Our target is a YCII-related domain-containing protein from Hyphomicrobiales, and the sequence used may be just one domain of it. The site spanned a helical surface, a neighbouring strand and nearby loops.

The target sequence was: MLIVRLAYNAPGKENERAQNLAAHSAHLRSGMAKLLQSGPIYAADGERVGALIVFDAQDFAEVEAFSAADPFVSSGVYNEVRLMRWEKTIG

The binder, a 121-residue nanobody, started as: QVQLQESGGGVVGPGGSLRLACAFSGRTSGISLAAWFRQTPGEERDFVAAIIEADRSTSYGDFVEGRFTITRDNAKNTVNLQMNFLKPEDTADYYCAAFLSIAPGILRFYWGQGTQVTVSS

Here is the predicted structure of the unmutated complex.
């Protein structure tokens, strides 16, 4: 199934983000989960507020496990993650 | 609601040791990760250590340099931080945190009240 993950930044975590960016990137490329799309998300005022990933996953639990192992989650760069099943109808 | 309560903070000399404990109570199902953070006045909280519930794997902030160990005690429902070789730079408020599902598909950090660690010469 397709699962969308929205991950939202905690305020003031620029140092933690810099320290964990390489490990986070390696985690996304590790093959632990199948990522179809990934990228930053921005508020209307242009502020980067987090990231969106589209997973091809067996269930929500797979993406929850991936998220618990995500260096940006464990280091507190993200303070909230939202998971939703997604159905692609156009594109 | 989950409740987190830290204990074990105090004053210690350089090179000393302290063990922090964080007790989980209330709604504790759905915890995927437990963690410790620290904060000095006027700064944001810095990552110290995390332990994943499912497999007990651990991660540490770079400044830890092998001096701290995070452990999980299921029987007491606690997460503990053993801190060795403490330096004055380790002086901070230490916060326990849990990352958990608060509703289907929504995961968020919850925080304790903090415990002060002071490392003084």
């Amino acid at each position: 199934m397709l699962i969308v993950r929205l991950a939202y930044n905690a305020p003031g975590k620029e140092n933690e983000r810099a320290q964990n960016l390489a490990a986070h990137s390696a985690h996304l490329r590790s093959g632990m989960a199948k990522l179809l799309q990934s990228g930053p998300i921005y508020a209307a005022d242009g502020e980067r507020v987090g990231a969106l990933i589209v997973f091809d996953a067996q269930d929500f639990a797979e993406v929850e496990a991936f998220s618990a192992a995500d260096p940006f989650v464990s280091s507190g760069v993200y303070n909230e993650v939202r998971l939703m099943r997604w159905e692609k109808t156009i594109g | 609601q989950v409740q987190l309560q830290e204990s074990g903070g105090g004053v210690v000399g350089p090179g000393g040791s302290l063990r922090l404990a964080c007790a989980f109570s209330g709604r504790t199902s759905g915890i995927s990760l437990a963690a410790w953070f620290r904060q000095t006045p006027g700064e944001e909280r810095d990552f110290v250590a995390a332990i994943i519930e499912a497999d007990r794997s651990t991660s540490y902030g770079d400044f830890v340099e092998g001096r701290f160990t995070i452990t999980r005690d299921n029987a007491k429902n606690t997460v503990n931080l053993q801190m060795n070789f403490l330096k004055p730079e380790d002086t901070a408020d230490y916060y326990c945190a849990a990352f958990l599902s608060i509703a289907p598909g929504i995961l968020r950090f919850y925080w304790g009240q903090g415990t002060q660690v002071t490392v003084s010469s």

All structures and outcomes here were computed, and none was checked by experiment. Numbering is sequential along each chain, not an antibody scheme.

At the start, the binder's CDR3 loop ran along the strand, with Gly105 and Leu107 making backbone hydrogen bonds to the target's Leu83 and Val81. Framework residues Phe37 and Phe47 covered the target's Ser74 to Gly76. Each mutant was made from, and compared with, the best design so far, which we will call the parent.

The first mutant carried L33W and L107H. Leu33 had rested on the target's Ser74, and Leu107 against its Glu64, Val81 and Leu83. The predicted effect was strongly negative, and no reliable complex emerged. A polar histidine may have suited that greasy patch poorly, or tryptophan may have been too large.

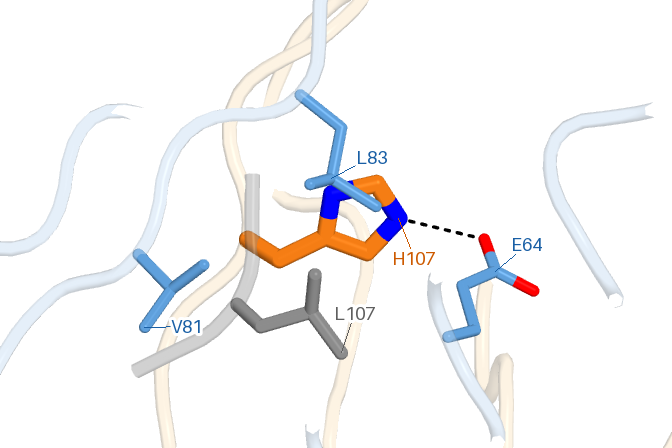
L107H is shown with the old side chain gray, the new one orange, and target residues Glu64, Val81 and Leu83 blue. Throughout, dashed lines are the polar contacts of just the one model drawn; a bond that most other predictions lack is treated as absent in the text.

Next came L33Y, S59T and R108G. Leu33 and, faintly, Ser59 had touched the target's Ser74, while Arg108 formed a salt bridge with its Glu80. This mutant was predicted to bind more weakly. It docked differently, with Tyr33 against the target's Glu64, Ala65 and Ala68, Gly108 grazing its Val81, and Thr59 without a steady partner. Added bulk and the missing bridge may both have moved it.

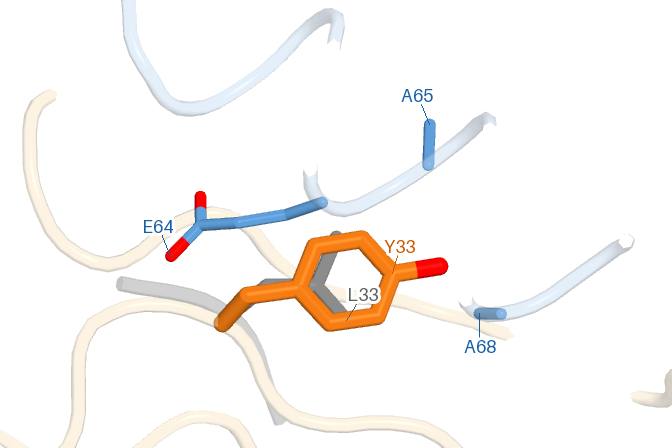
L33Y appears with target Glu64, Ala65 and Ala68, the old binder laid onto the new pose.

S32L, L107E and R108N replaced a serine that brushed the target's Ala68, the leucine on its strand and the arginine paired with its Glu80. The result was a large predicted loss, with no trustworthy placement. Plausibly, the new glutamate was repelled by the target's Glu64.

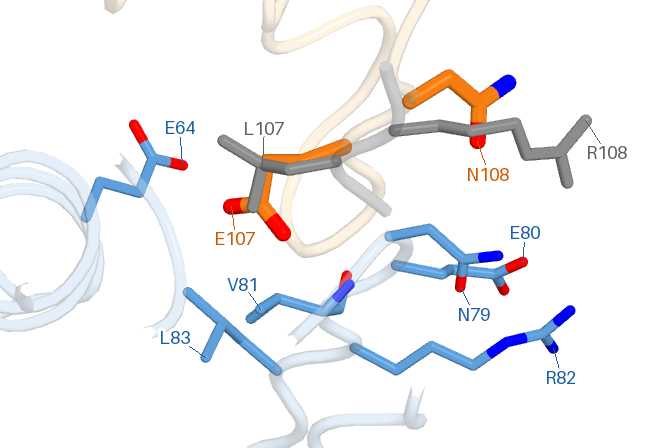
L107E and R108N are overlaid on the parent's pose, near target Glu64 and Asn79 to Leu83.

Another mutant combined S32G, A34S and L107W. Ala34 had no steady partner, Ser32 skimmed the target's Ala68, and Leu107 lay against its Glu64, Val81 and Leu83. These mutations were predicted to weaken binding. Trp107 kept the backbone bond and the Glu64 contact but lost the packing with Val81 and Leu83, although the binder's Phe109 reached the target's Gly76. The indole probably fitted less snugly.

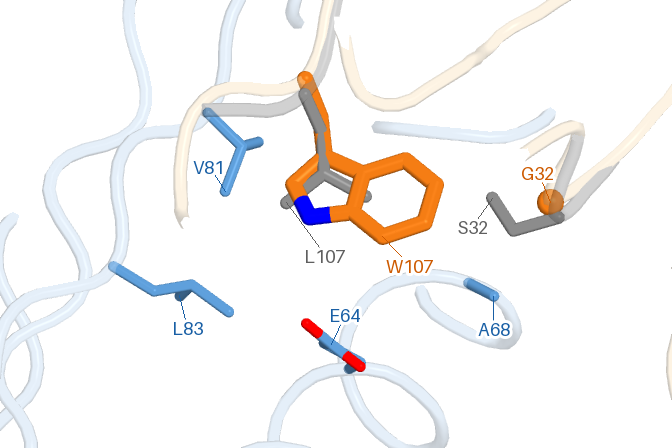
L107W and S32G are drawn with target Glu64, Ala68, Val81 and Leu83.

A50L, I106V and L107F changed residues that had touched the target's Ser74, its Arg82 and its patch around Leu83, respectively. Binding was predicted to be much weaker. With no dependable complex to inspect, crowding at position 50 is only a guess.

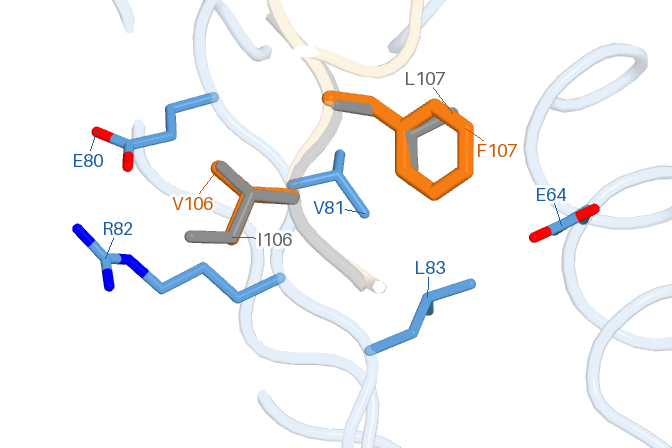
L107F and I106V appear beside target Glu64 and Glu80 to Leu83.

Then came R56G, F99L and L107W. Arg56 had no lasting contact, whereas Phe99 sat against the target's Val73 and shared its Val81 with Leu107. The predicted loss was large, and the binder could not be placed reliably. Since Trp107 had docked before, suspicion fell on losing the ring that spanned those valines.

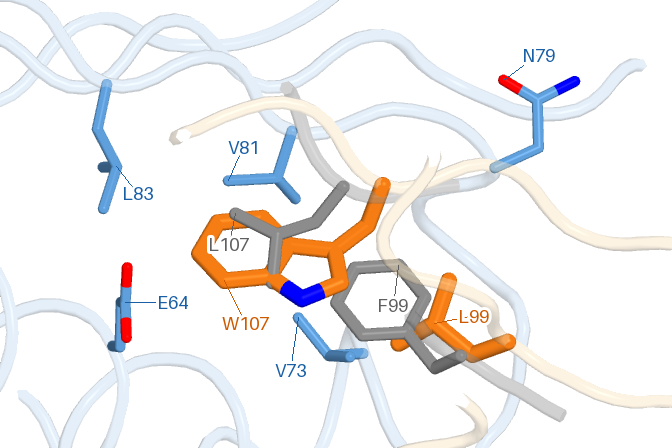
L107W and F99L are shown among target Glu64, Val73, Val81 and Leu83.

L107F and F109Y altered the leucine on the strand and a phenylalanine that lightly touched the target's Val73, Gly76, Tyr78 and Asn79. This mutant was predicted to bind more tightly and became the parent. Phe107 kept the backbone bond and met the target's Glu64 and Leu83, Tyr109 brushed its Val73 and Ser74, and Arg108 settled against its Glu80. Either the new ring or the new hydroxyl could have helped.

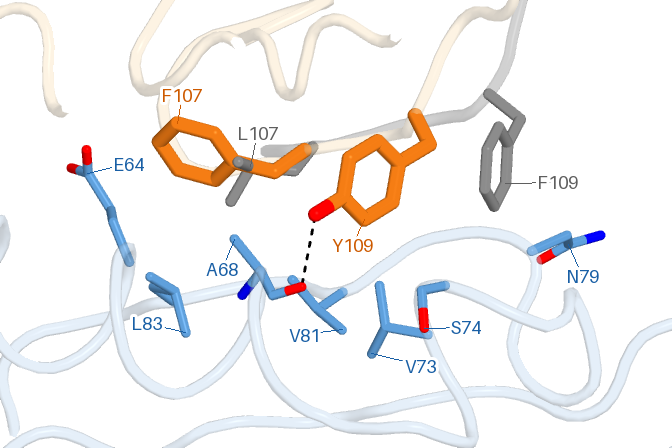
L107F and F109Y are drawn with target Glu64, Val73, Ser74, Val81 and Leu83.

On that parent, F99L and F107W replaced the ring on the target's Val73 and Val81 and the ring on its Glu64 and Leu83. The pair was predicted to weaken binding greatly. Again no convincing complex formed, suggesting that extra bulk at 107 could not make up for less at 99.

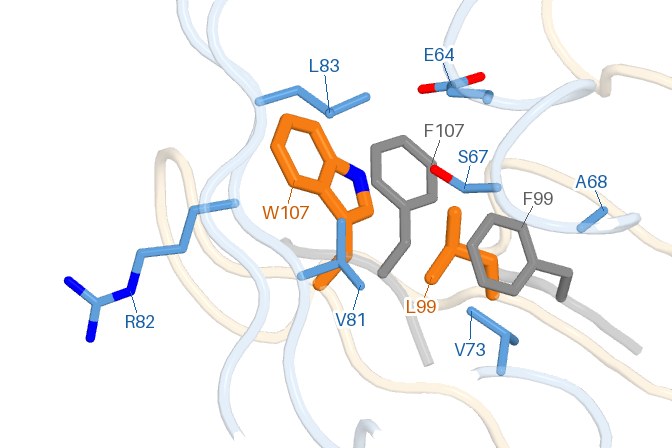
F107W and F99L appear near target Glu64, Ala68, Val73, Val81 and Leu83.

I102Y, I106D and F107Y followed. Ile102 had no regular partner, Ile106 leaned on the target's Arg82, and Phe107 on its Glu64 and Leu83. The predicted effect was sharply negative, leaving the pose uncertain. Aspartate might have paired with Arg82, but perhaps nonpolar packing along the strand mattered more.

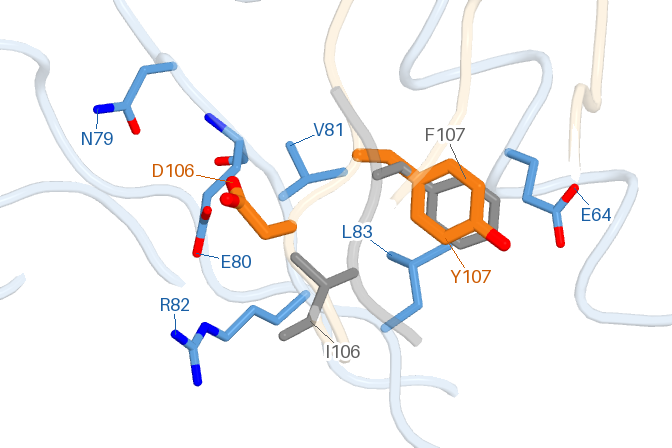
F107Y and I106D are overlaid on the parent's pose, beside target Glu64 and Asn79 to Leu83.

I102L, I106V and R108Y changed those same isoleucines and the arginine bridged to the target's Glu80. This was a large predicted loss, without a credible docking. Shortening residue 106 while removing the neighbouring charge may have loosened the hold on the strand.

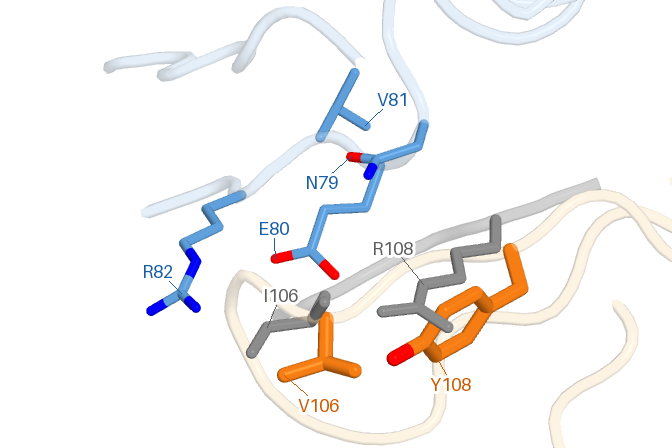
I106V and R108Y are overlaid on the parent's pose, along target Asn79 to Arg82.

The next mutant bore F99W, G105Q and R108Y. Phe99 had covered the target's valines, Gly105 had bonded to its Leu83 backbone, and Arg108 had paired with its Glu80. It was predicted to bind far more weakly and found no reliable position. Larger side chains at 99 and 105 may have crowded the loop, though the salt bridge was also removed.

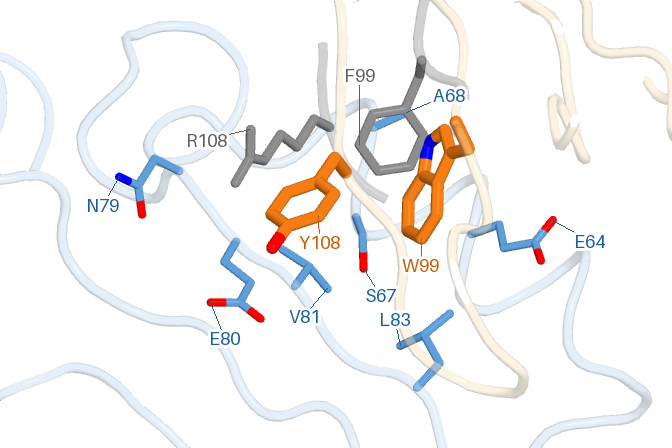
F99W and R108Y are shown with target Glu64, Ala68, Glu80 and Val81.

Then we have L100V, S101R and R108K. Neither Leu100 nor Ser101 had held a steady contact, while Arg108 bridged to the target's Glu80. The predicted effect was positive, and all three were carried forward. Arg101 formed a salt bridge with the target's Glu64, and Lys108 stayed against Glu80 without one. The binder's Glu44 and Phe47 gained hydrogen bonds to the target's Asn15 and Glu16, while Leu33 lost a contact with its Ala68. The new charge pair was a likely contributor, but was not tested alone.

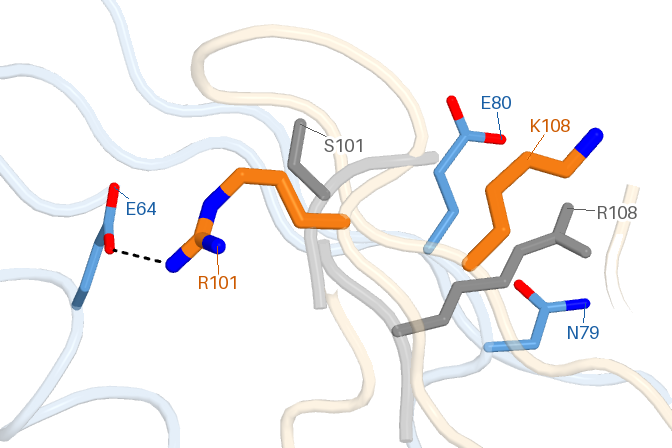
R108K and S101R are drawn with target Glu64, Asn79 and Glu80.

S59D and F99L replaced a serine grazing the target's Ser74 and the ring now touching its Val73, Glu80 and Val81. A large predicted loss followed, with no dependable pose. Every mutant containing F99L had fared this way, which pointed to the ring without isolating it.

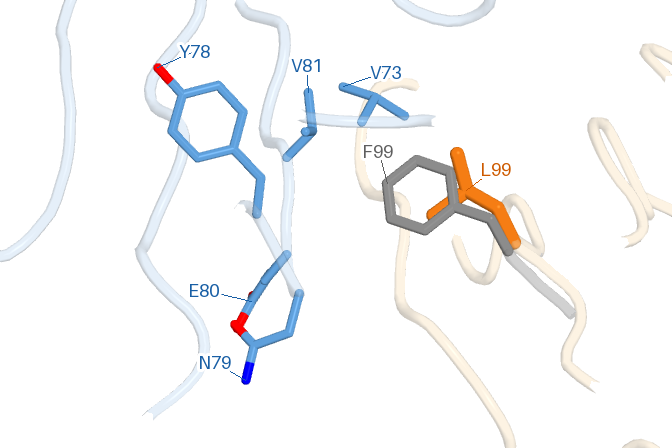
F99L appears beside target Val73 and Tyr78 to Val81.

S32R and A50N changed small residues that had skimmed the target's Ala68 and rested on its Ser74, respectively. The predicted effect was negative. Asn50 hydrogen-bonded to the Ser74 backbone, but Tyr109 lost its own bond there. Arg32 only grazed the target's Glu64, Arg101 lost its bridge, and the binder's Glu44 neared the target's like-charged Glu14. The newcomers may have competed for partners already taken.

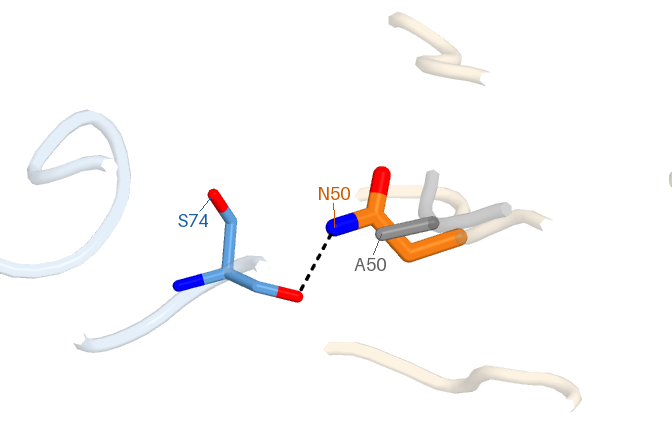
A50N is shown with target Ser74.

L33I, R101G and Y109H came next. Leu33 had touched the target's Ser74, and Arg101 its Glu64. In this parent, Tyr109 hydrogen-bonded to the target's backbone at Val73, Ser74 and Asn79. The set was predicted to weaken binding substantially. Ile33 added contacts with the target's Ala68 and Val73, but the salt bridge vanished, His109 traded the target's Ser74 for its Tyr78, and Phe107 stopped packing against its Val81. Those losses apparently outweighed the additions.

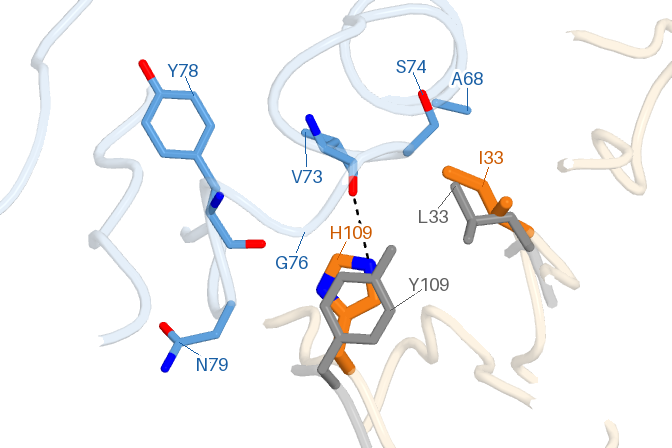
Y109H and L33I are drawn among target Ala68, Val73, Ser74, Tyr78 and Asn79.

I106V and Y109M replaced the isoleucine on the target's Arg82 and that same tyrosine. Much weaker binding was predicted. Val106 still touched Arg82, whereas Met109 held only the target's Asn79, and framework hydrogen bonds to its Lys13, Asn15 and Glu16 disappeared. Methionine's lack of a hydroxyl seemed the likelier cause.

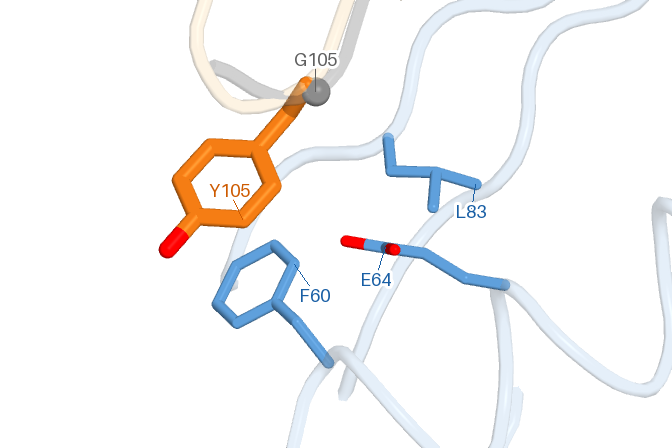
Y109M appears with target Val73, Ser74, Gly76, Tyr78 and Asn79.

S32V and F107L changed the serine brushing the target's Ala68 and the ring on its Glu64, Val81 and Leu83. They brought a predicted gain, and this mutant became the parent. Val32 nestled against Glu64 and Ala68, and Leu107 kept the ring's contacts, although the framework lost bonds to the target's Asn15 and Glu16. Valine plausibly filled a gap beside the helix, but the restored leucine may have contributed.

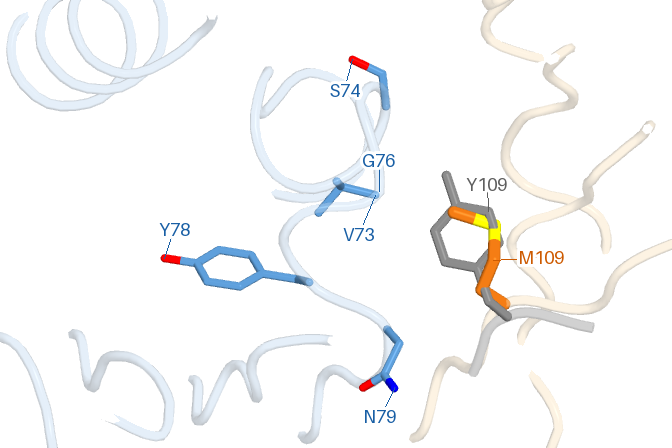

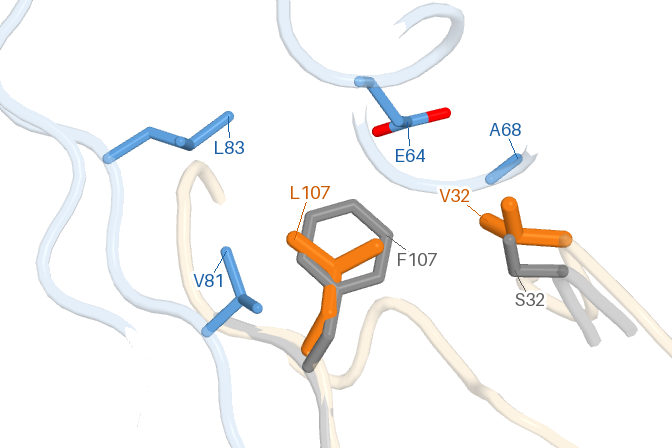

F107L and S32V are shown with target Glu64, Ala68, Val81 and Leu83.

L33D, F99I and L107Q altered the hydrophobic residues covering the target's Ser74, its valines and its patch around Leu83. The predicted effect was strongly negative, with no reliable complex. Burying polar groups while removing the aromatic ring was probably costly.

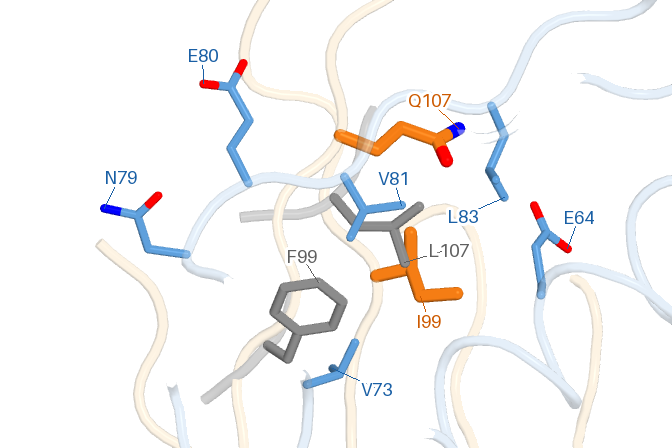
L107Q and F99I are drawn beside target Glu64, Val73, Val81 and Leu83.

The best design overall carried S32V, L100V, S101R, R108K and F109Y, and was predicted to bind far more tightly than the start.

Its sequence was: QVQLQESGGGVVGPGGSLRLACAFSGRTSGIVLAAWFRQTPGEERDFVAAIIEADRSTSYGDFVEGRFTITRDNAKNTVNLQMNFLKPEDTADYYCAAFVRIAPGILKYYWGQGTQVTVSS

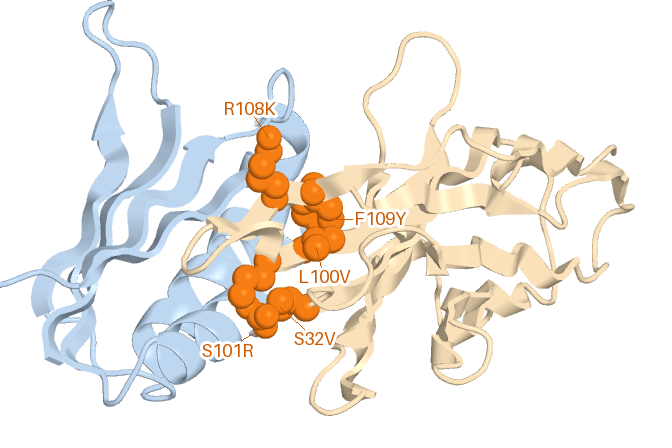
The whole final complex is shown with the target pale blue, the binder pale orange and the side chains that differ from the start as orange spheres.

So what did this target want? The predictions favored a CDR3 whose backbone paired with the target's strand through Gly105, Leu107 and Tyr109. They favored phenylalanine at binder position 99 over the target's Val73 and Val81, leucine or phenylalanine at 107, and a tyrosine at 109 able to bond to the backbone of the target's Val73 and Ser74. Around that core, they favored arginine at 101 facing the target's Glu64, a positive residue at 108 by its Glu80, isoleucine at 106 along its Arg82, and compact hydrophobic residues at 32 and 33, with the framework's Phe37 and Phe47 covering its Ser75.

They disfavored polar residues or tryptophan at 107, larger residues at 50 and 105, and every replacement tried for Phe99 or Tyr109. Because the mutations always came in groups, each of these preferences remains an inference.